# Substitutions in a minibinder against 2-dehydro-3-deoxy-6-phosphogalactonate aldolase

Target, the aldolase from Eubacteriales: MNAEIKQQILKYKIVSIVRGIQKDSLIPVMDALCRGGIRCVEITLNTPGALQMIQQAKETYGSRMLVGAGTVMDKPSAVNAVFAGADFILSPVLDLEVIEVCHSYSRVAVPGIMTPTEAQTAWKAGADIIKLFPAASLGTDYVRNLLGPMSELDIMAVGGISADNLTAFLENGVCCFGIGGELVNKKLAAAHDFESITHRARTFVELVQQ

Starting binder, 73 residues: SMTPSEEISLEIYAALVAIEEMLDALEDEDSEDAKELREALKEAAKTLAKAWVKRRPGVNALEEAERSVEGLR

Structure prediction before any mutation:
Amino acid sequence: MNAEIKQQILKYKIVSIVRGIQKDSLIPVMDALCRGGIRCVEITLNTPGALQMIQQAKETYGSRMLVGAGTVMDKPSAVNAVFAGADFILSPVLDLEVIEVCHSYSRVAVPGIMTPTEAQTAWKAGADIIKLFPAASLGTDYVRNLLGPMSELDIMAVGGISADNLTAFLENGVCCFGIGGELVNKKLAAAHDFESITHRARTFVELVQQ
Amino acid sequence: SMTPSEEISLEIYAALVAIEEMLDALEDEDSEDAKELREALKEAAKTLAKAWVKRRPGVNALEEAERSVEGLR
């Protein structure tokens, strides 16, 4: 179960991180993303109504898209996200109990790390994918140096990823990306400019397909 | 059951996310003041992230060993 979910994330390469949009915008945003070729969406738990939004997203798009939860801070939040239907779980920091919950329910765990020691700890604990945040601020050289001695890590680069820098991260060994406001900017969603979201989605999808 | 070090890690994460949200809010502003603020926010995020990773126990020793193997130092 979680091996298939992991391979789908690595295949599609882009997770759209949706933070702080209104509940009524969820379906139009997911439609715009899907039309642009995005197949993985993460809803951050600090979004008001996030668990209901995850449930709605799974009910509507679960056959076409993977739906994850982000900003999962502890074990109770991970359990709640799983029961809302989340396929994968991103946490801001390395939390072994969150990883254990994900694996108990055959879901993908993506713990956040900043350092090589955290990355090794996460890998030894069975993390499926390792989120490096903030990737752009740390830089592509940092990623290359991290992967040199630990080439088996599957790294998701998150934080500051844009159309201008994505390819450089791929060239330095990044497997997939979490993309926030460069893809789903809250101002576009609030303005109902879903066509711009679709256009951005196509741009990112074309970049990872090169 | 967070340790004090884990509490600081979450505060660093939250600060970096806040900077990203400010950059998102400034995305379409073209004034010279907005351009200056975006650059300041990017530099602040870079400085904070790099300072934090150097502070973590064992990070500098592992990173220096990795760089020595790669011939970067």

The binder's first helix lay along target loops bearing hydrophobic Met73, Pro92, Val93, Phe133 and Pro134, and ended near charged Arg19, Glu182, Lys187 and Arg200. Its second helix faced target Met114, Thr115, Glu118 and Leu138.

Every structure and effect described here came from prediction rather than measurement. Each variant was compared with its parent, the best design up to that point. Residues belong to the binder unless marked as the target's.

## Ile12Leu/Glu63Gln

Engineered into the starting parent, Ile12Leu/Glu63Gln preserved predicted binding and was not retained. Leu12 rested against target Met114, which isoleucine had only grazed, while position 63 had no lasting contact either way. Arg56 lost its salt bridge to target Glu118, so gains and losses may have cancelled.

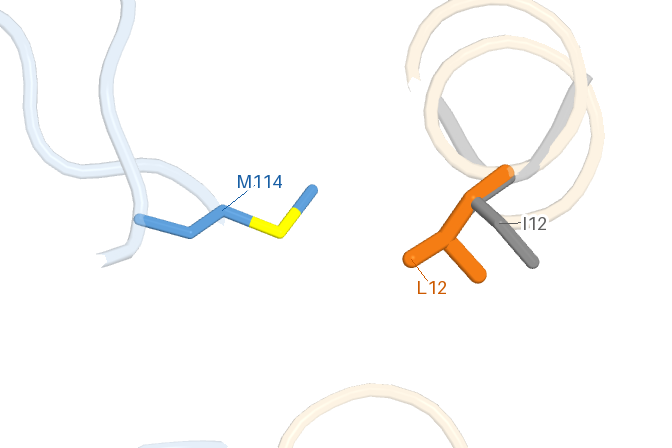
Ile12Leu beside target Met114, with the old side chain gray, the new one orange and target residues blue. The close-ups each come from a single predicted structure, whose polar contacts are dashed; the text counts only contacts that most of the models share.

## Val53Trp/Arg56Gln

Val53Trp/Arg56Gln, when placed in the parent, shifted predicted binding unfavorably and was set aside. Trp53 kept valine's contacts with target Met114 and Thr115 but exchanged target Leu138 for Tyr142. Neutral Gln56 gave up the salt bridge to target Glu118. That bridge had just been lost without net cost, so tryptophan's bulk may have contributed.

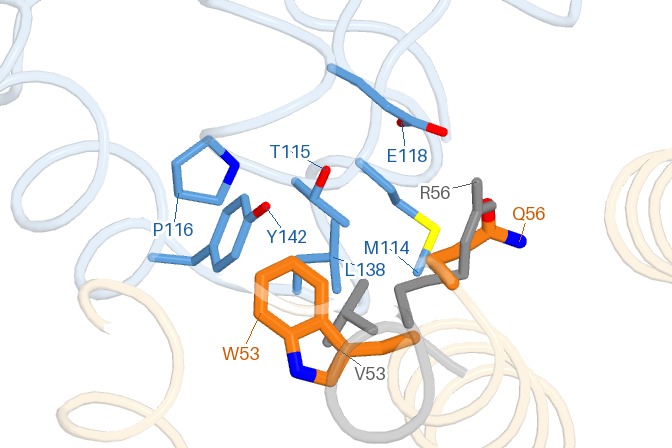
Val53Trp/Arg56Gln with target Met114, Thr115, Glu118, Leu138 and Tyr142.

## Glu20Gly/Ala25Asn

The Glu20Gly/Ala25Asn variant was predicted to bind far worse and was dropped. Glu20 had lain against target Phe133 and Gly159 and hydrogen-bonded to the backbone of target Gly160, while Ala25's backbone had bonded to target Lys187. The variant could not be placed reliably. Glycine removes the side chain and destabilizes helices, and either effect could have mattered.

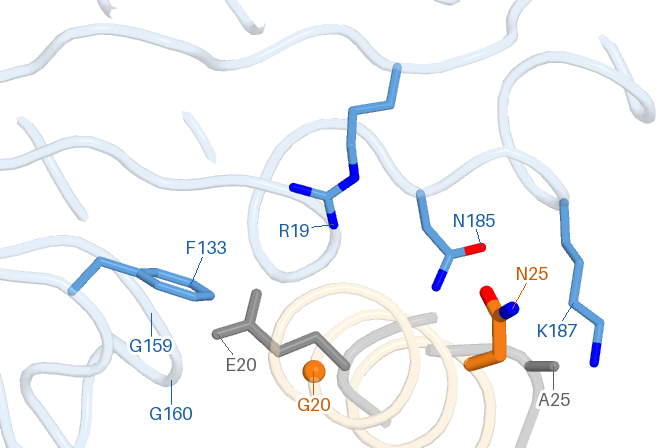
Glu20Gly/Ala25Asn laid onto the parent's pose, near target Phe133, Gly159, Gly160 and Lys187.

## Glu20Ser/Ala25Glu

Under Glu20Ser/Ala25Glu, predicted affinity fell sharply, and the parent stayed. Ser20 made none of glutamate's contacts, although Glu25 kept the backbone bond to target Lys187 and added a salt bridge. Both variants that shortened residue 20 fared badly, suggesting that it needs glutamate's reach.

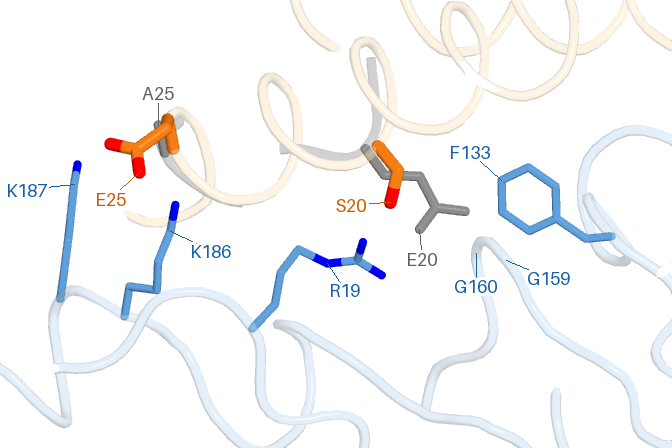
Glu20Ser/Ala25Glu with target Phe133, Gly159, Gly160 and Lys187.

## Arg55Phe/Glu70Asp

Introducing Arg55Phe/Glu70Asp tightened predicted binding, and the variant became the parent. Neither second-helix position held a contact before or after, so direct contacts do not explain the gain. The pose shifted: Val17 moved from target Phe133 to Arg19, Lys46 reached target Ser137, Arg56 met target Met114, and Val53 left target Thr115 and Leu138.

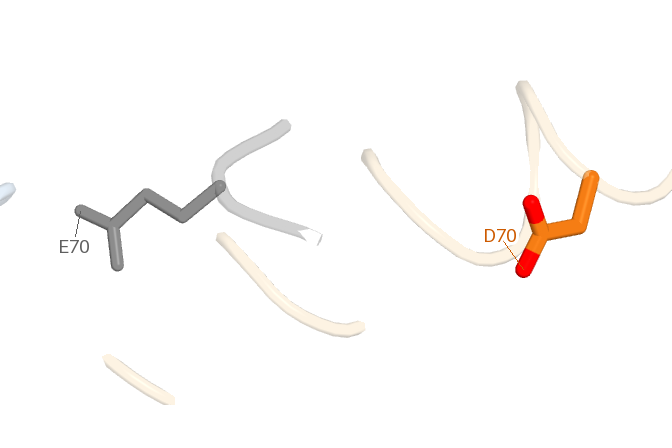
Glu70Asp, with the old binder laid onto the new pose and no target residue near enough to draw.

## Glu6Gln/Pro57Glu

Glu6Gln/Pro57Glu shifted modelled binding favorably and was carried forward. Glu6 had lacked a stable partner, whereas Gln6, whose amide can donate hydrogen bonds, bonded to the backbone of target Leu94. Position 57 remained peripheral, but nearby Asn60 gained a hydrogen bond to target Thr115 and contact with target Thr117. Removing proline may have let the second helix settle differently.

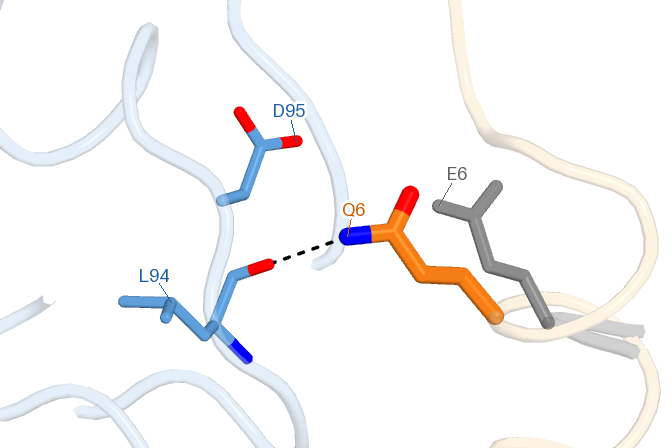
Glu6Gln beside target Leu94 and Asp95.

## Glu27His/Trp52Arg

The Glu27His/Trp52Arg variant bound far worse in the prediction and was discarded. His27 hydrogen-bonded to target Glu182 but lost glutamate's bond to target Asn185 and salt bridge to target Arg200. Arg52 kept tryptophan's contact with target Met114 but not Pro134, and probably suited this nonpolar patch poorly. The backbone bonds of Asp24 and Ala25 also disappeared.

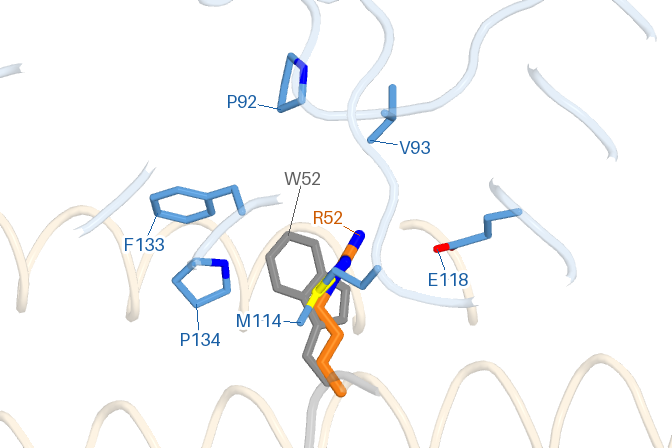
Trp52Arg with target Met114, Phe133 and Pro134.

## Glu21Asp/Glu27Gln

Under Glu21Asp/Glu27Gln, computed affinity moved downward, so neither substitution was kept. Shortening residue 21 switched its salt bridge from target Lys186 to Arg19. Gln27 escaped the like charge of target Glu182 and hydrogen-bonded to target Gly181, Glu182, Asn185 and Arg200. Those neutral bonds may not have made up for the lost salt bridge to target Arg200.

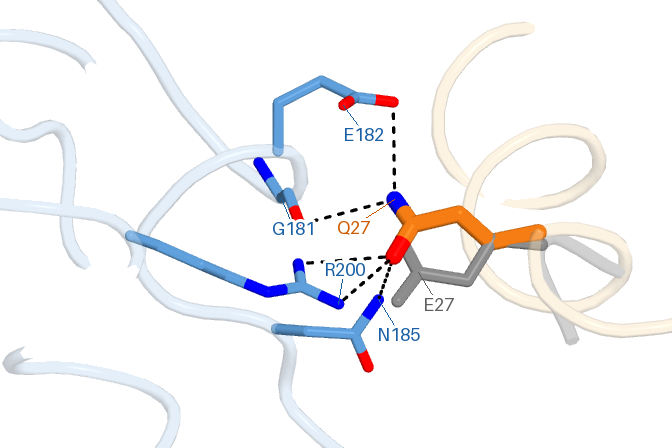
Glu27Gln among target Gly181, Glu182, Asn185 and Arg200.

## Asp24Glu/Ala49Glu

Engineered into the parent, Asp24Glu/Ala49Glu greatly loosened predicted binding and was rejected. Glu24 largely withdrew from target Gly181 and lost the backbone bond to target Asn185. Glu49 stayed by target Pro134 and bonded to target Ser137, but gave up alanine's contact with target Leu138. Leu16 also left target Pro134, hinting that the longer side chains crowded the interface.

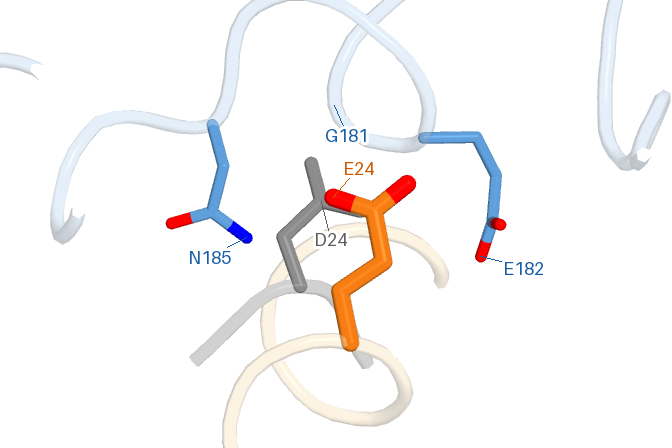
Asp24Glu near target Gly181, Glu182 and Asn185.

## Ser9Asp/Glu66Tyr

Ser9Asp/Glu66Tyr, when placed in the parent, improved predicted binding and was adopted. Asp9 settled against target Val93, which the smaller serine had only brushed, while position 66 stayed clear of the target. Val53 regained target Met114, and Asn60 bonded to target Glu118 as Arg56's salt bridge lapsed. Neither substitution could be credited alone.

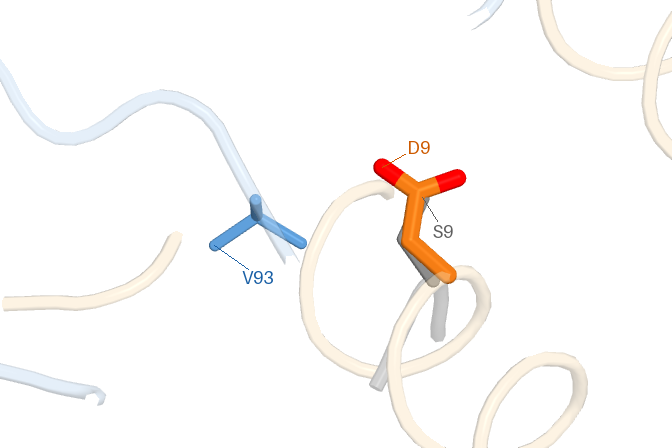
Ser9Asp beside target Val93.

## Gln6Lys/Asp70Gly

The Gln6Lys/Asp70Gly variant brought no clear predicted gain or loss, and the parent stood. Lys6 traded the backbone bond to target Leu94 for one to target Met73, lay against target Val93 and formed a salt bridge with target Asp95. These contacts were apparently an even exchange. Position 70 remained uninvolved.

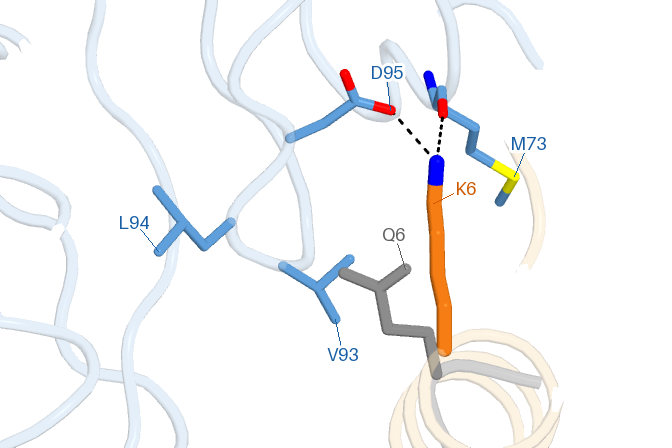
Gln6Lys with target Met73, Val93, Leu94 and Asp95.

## Ala25Gly/Glu29Arg

Under Ala25Gly/Glu29Arg, predicted affinity hardly moved, and the pair was not taken up. Gly25 kept the bond to target Lys187, which runs through the backbone and needs no side chain. In the loop, Arg29 put a like charge near that lysine, which Glu29 had scarcely reached, without evident cost.

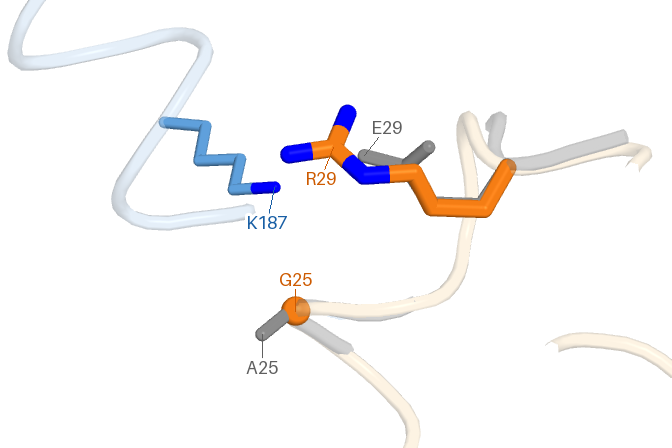
Ala25Gly/Glu29Arg beside target Lys187.

## Ala45His/Asn60Lys

Introducing Ala45His/Asn60Lys weakened predicted binding, leaving the parent in place. His45 reached target Pro134 and bonded to target Ser137, which alanine had just skimmed. Lys60 kept contact with target Thr117 but lost asparagine's hydrogen bonds to target Thr115 and Glu118. Glu20 also let go of target Gly159 and Gly160, so the cost may have been spread across both helices.

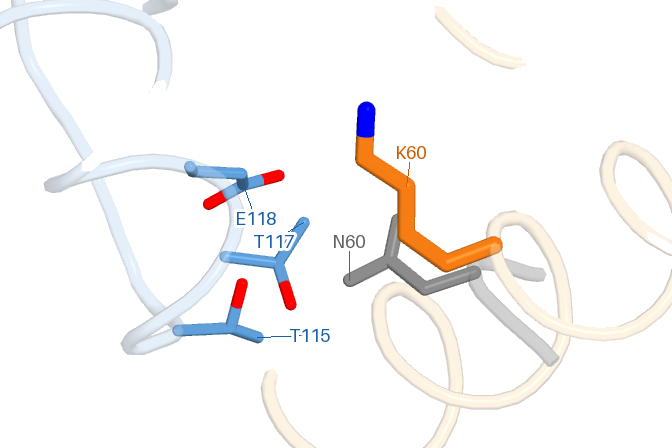
Asn60Lys with target Thr115, Thr117 and Glu118.

## Gln6Lys/Leu23Ile

Gln6Lys/Leu23Ile left modelled binding about where it was and was not carried forward. Lys6 again swapped target Leu94 for Met73, Val93 and Asp95, and position 23 had no persistent contact. This repeat supported the view that lysine and glutamine serve similarly at position 6.

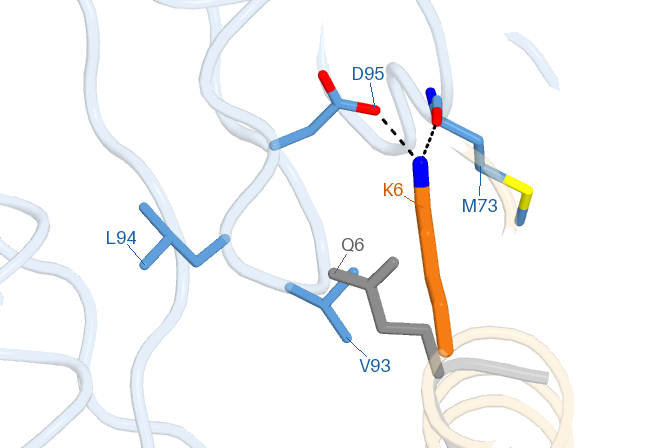
Gln6Lys near target Met73, Val93, Leu94 and Asp95.

## Leu16Lys/Asp24Glu

The Leu16Lys/Asp24Glu variant was expected to bind far worse and was dropped. Lys16 kept leucine's contacts with target Phe133 and Pro134 and bonded to target Ser137, but brought charge to a hydrophobic patch. Glu24 stayed against target Gly181 and bonded to the backbone of target Lys186, replacing the bond to target Asn185. Glu20 lost its bond to target Gly160, perhaps because the helix was nudged aside.

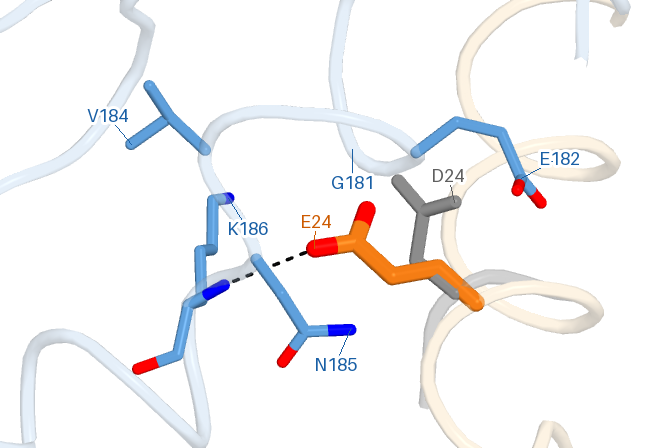
Asp24Glu with target Gly181, Asn185 and Lys186.

## Leu16Gln/Glu27His

Under Leu16Gln/Glu27His, computed affinity declined, and the parent was kept. Gln16 still met target Phe133 and Pro134, though with a polar group probably less suited to them. His27 lost the links to target Asn185 and Arg200, and Asp24's backbone bond went too, as in the earlier His27 variant.

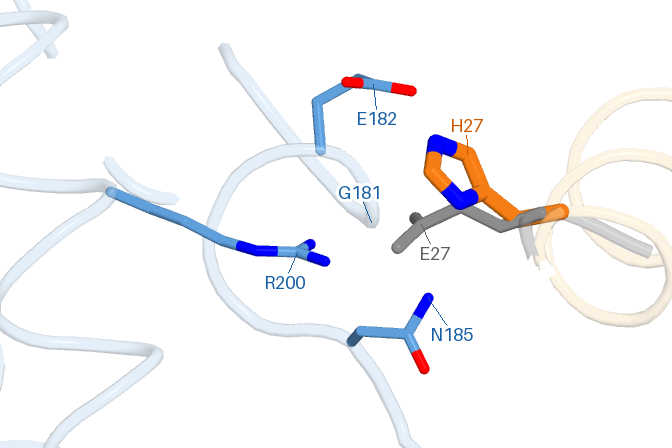
Glu27His near target Gly181, Glu182, Asn185 and Arg200.

## Trp52Ile/Glu57Asn

Engineered into the parent, Trp52Ile/Glu57Asn markedly loosened predicted binding and was set aside. Trp52 had spanned target Met114, Phe133 and Pro134, but Ile52 reached only the methionine, which Val53 and Arg56 both left. Position 57 stayed marginal. Hydrophobicity without the broad ring seemed insufficient at position 52.

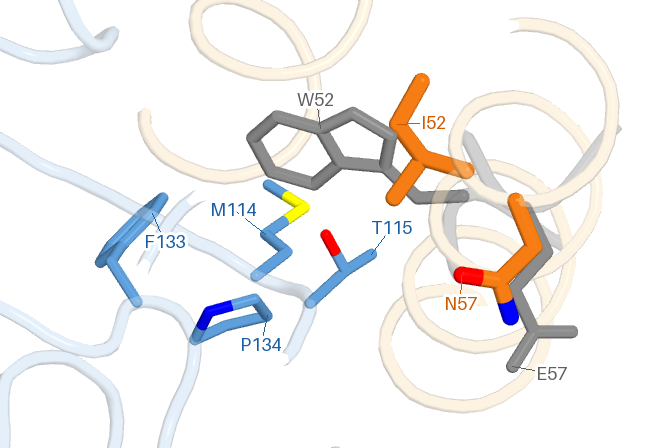
Trp52Ile/Glu57Asn with target Met114, Thr115, Phe133 and Pro134.

## Asp9Glu/Val17Pro

Asp9Glu/Val17Pro shifted predicted binding very unfavorably and was rejected. Asp9 had touched target Val93 and Val17 target Arg19, but no dependable pose emerged for the variant. Proline lacks the backbone amide hydrogen that a helix needs, making it the likelier cause, though it was not tested alone.

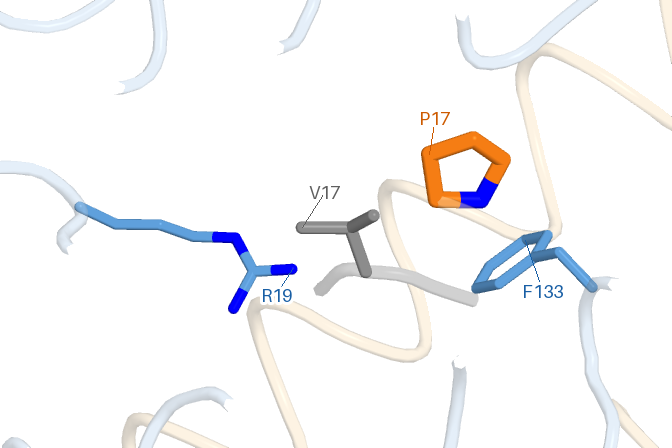
Val17Pro near target Arg19 and Phe133.

## The resulting design

The best design carried Glu6Gln/Ser9Asp/Arg55Phe/Pro57Glu/Glu66Tyr/Glu70Asp. It was predicted to bind far better than the start, with a confidently modelled interface.

Final sequence: SMTPSQEIDLEIYAALVAIEEMLDALEDEDSEDAKELREALKEAAKTLAKAWVKFREGVNALEEAYRSVDGLR

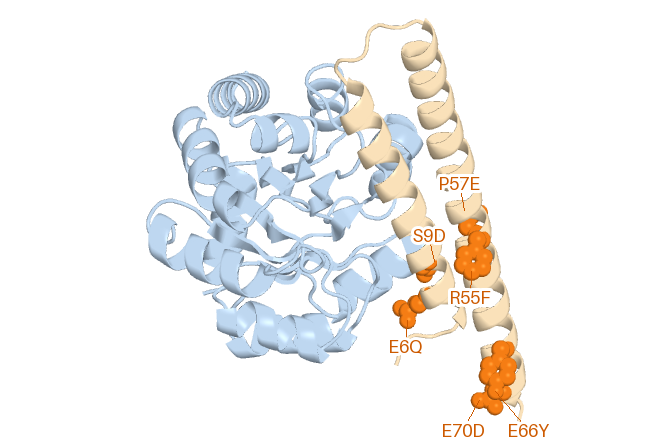
The final complex, with the target pale blue, the binder pale orange and side chains that differ from the start as orange spheres.

## What the target wants from a binder

Because substitutions came in pairs, preferences at single positions are inferences. The predictions favored a hydrophobic center, with Leu10 and Tyr13 around target Pro92, Leu16 against target Phe133 and Pro134, small Ala49 by target Leu138, and Val53 and the broad ring of Trp52 over target Met114.

Around it, they favored polar residues of matched length and charge: Glu20 reaching the backbone of target Gly160, short Asp24 against target Gly181, Glu27 paired with target Arg200, and Asn60 bonding to target Thr115 and Glu118. Position 6 accepted glutamine or lysine, and Asp9 fitted beside target Val93. The modelled gains came from changes at the rim or away from the interface.

The predictions argued against shortening residue 20, lengthening 24, neutralizing 27, shrinking 52, placing polar or charged groups at 16, 49 or 52, and putting proline within the first helix.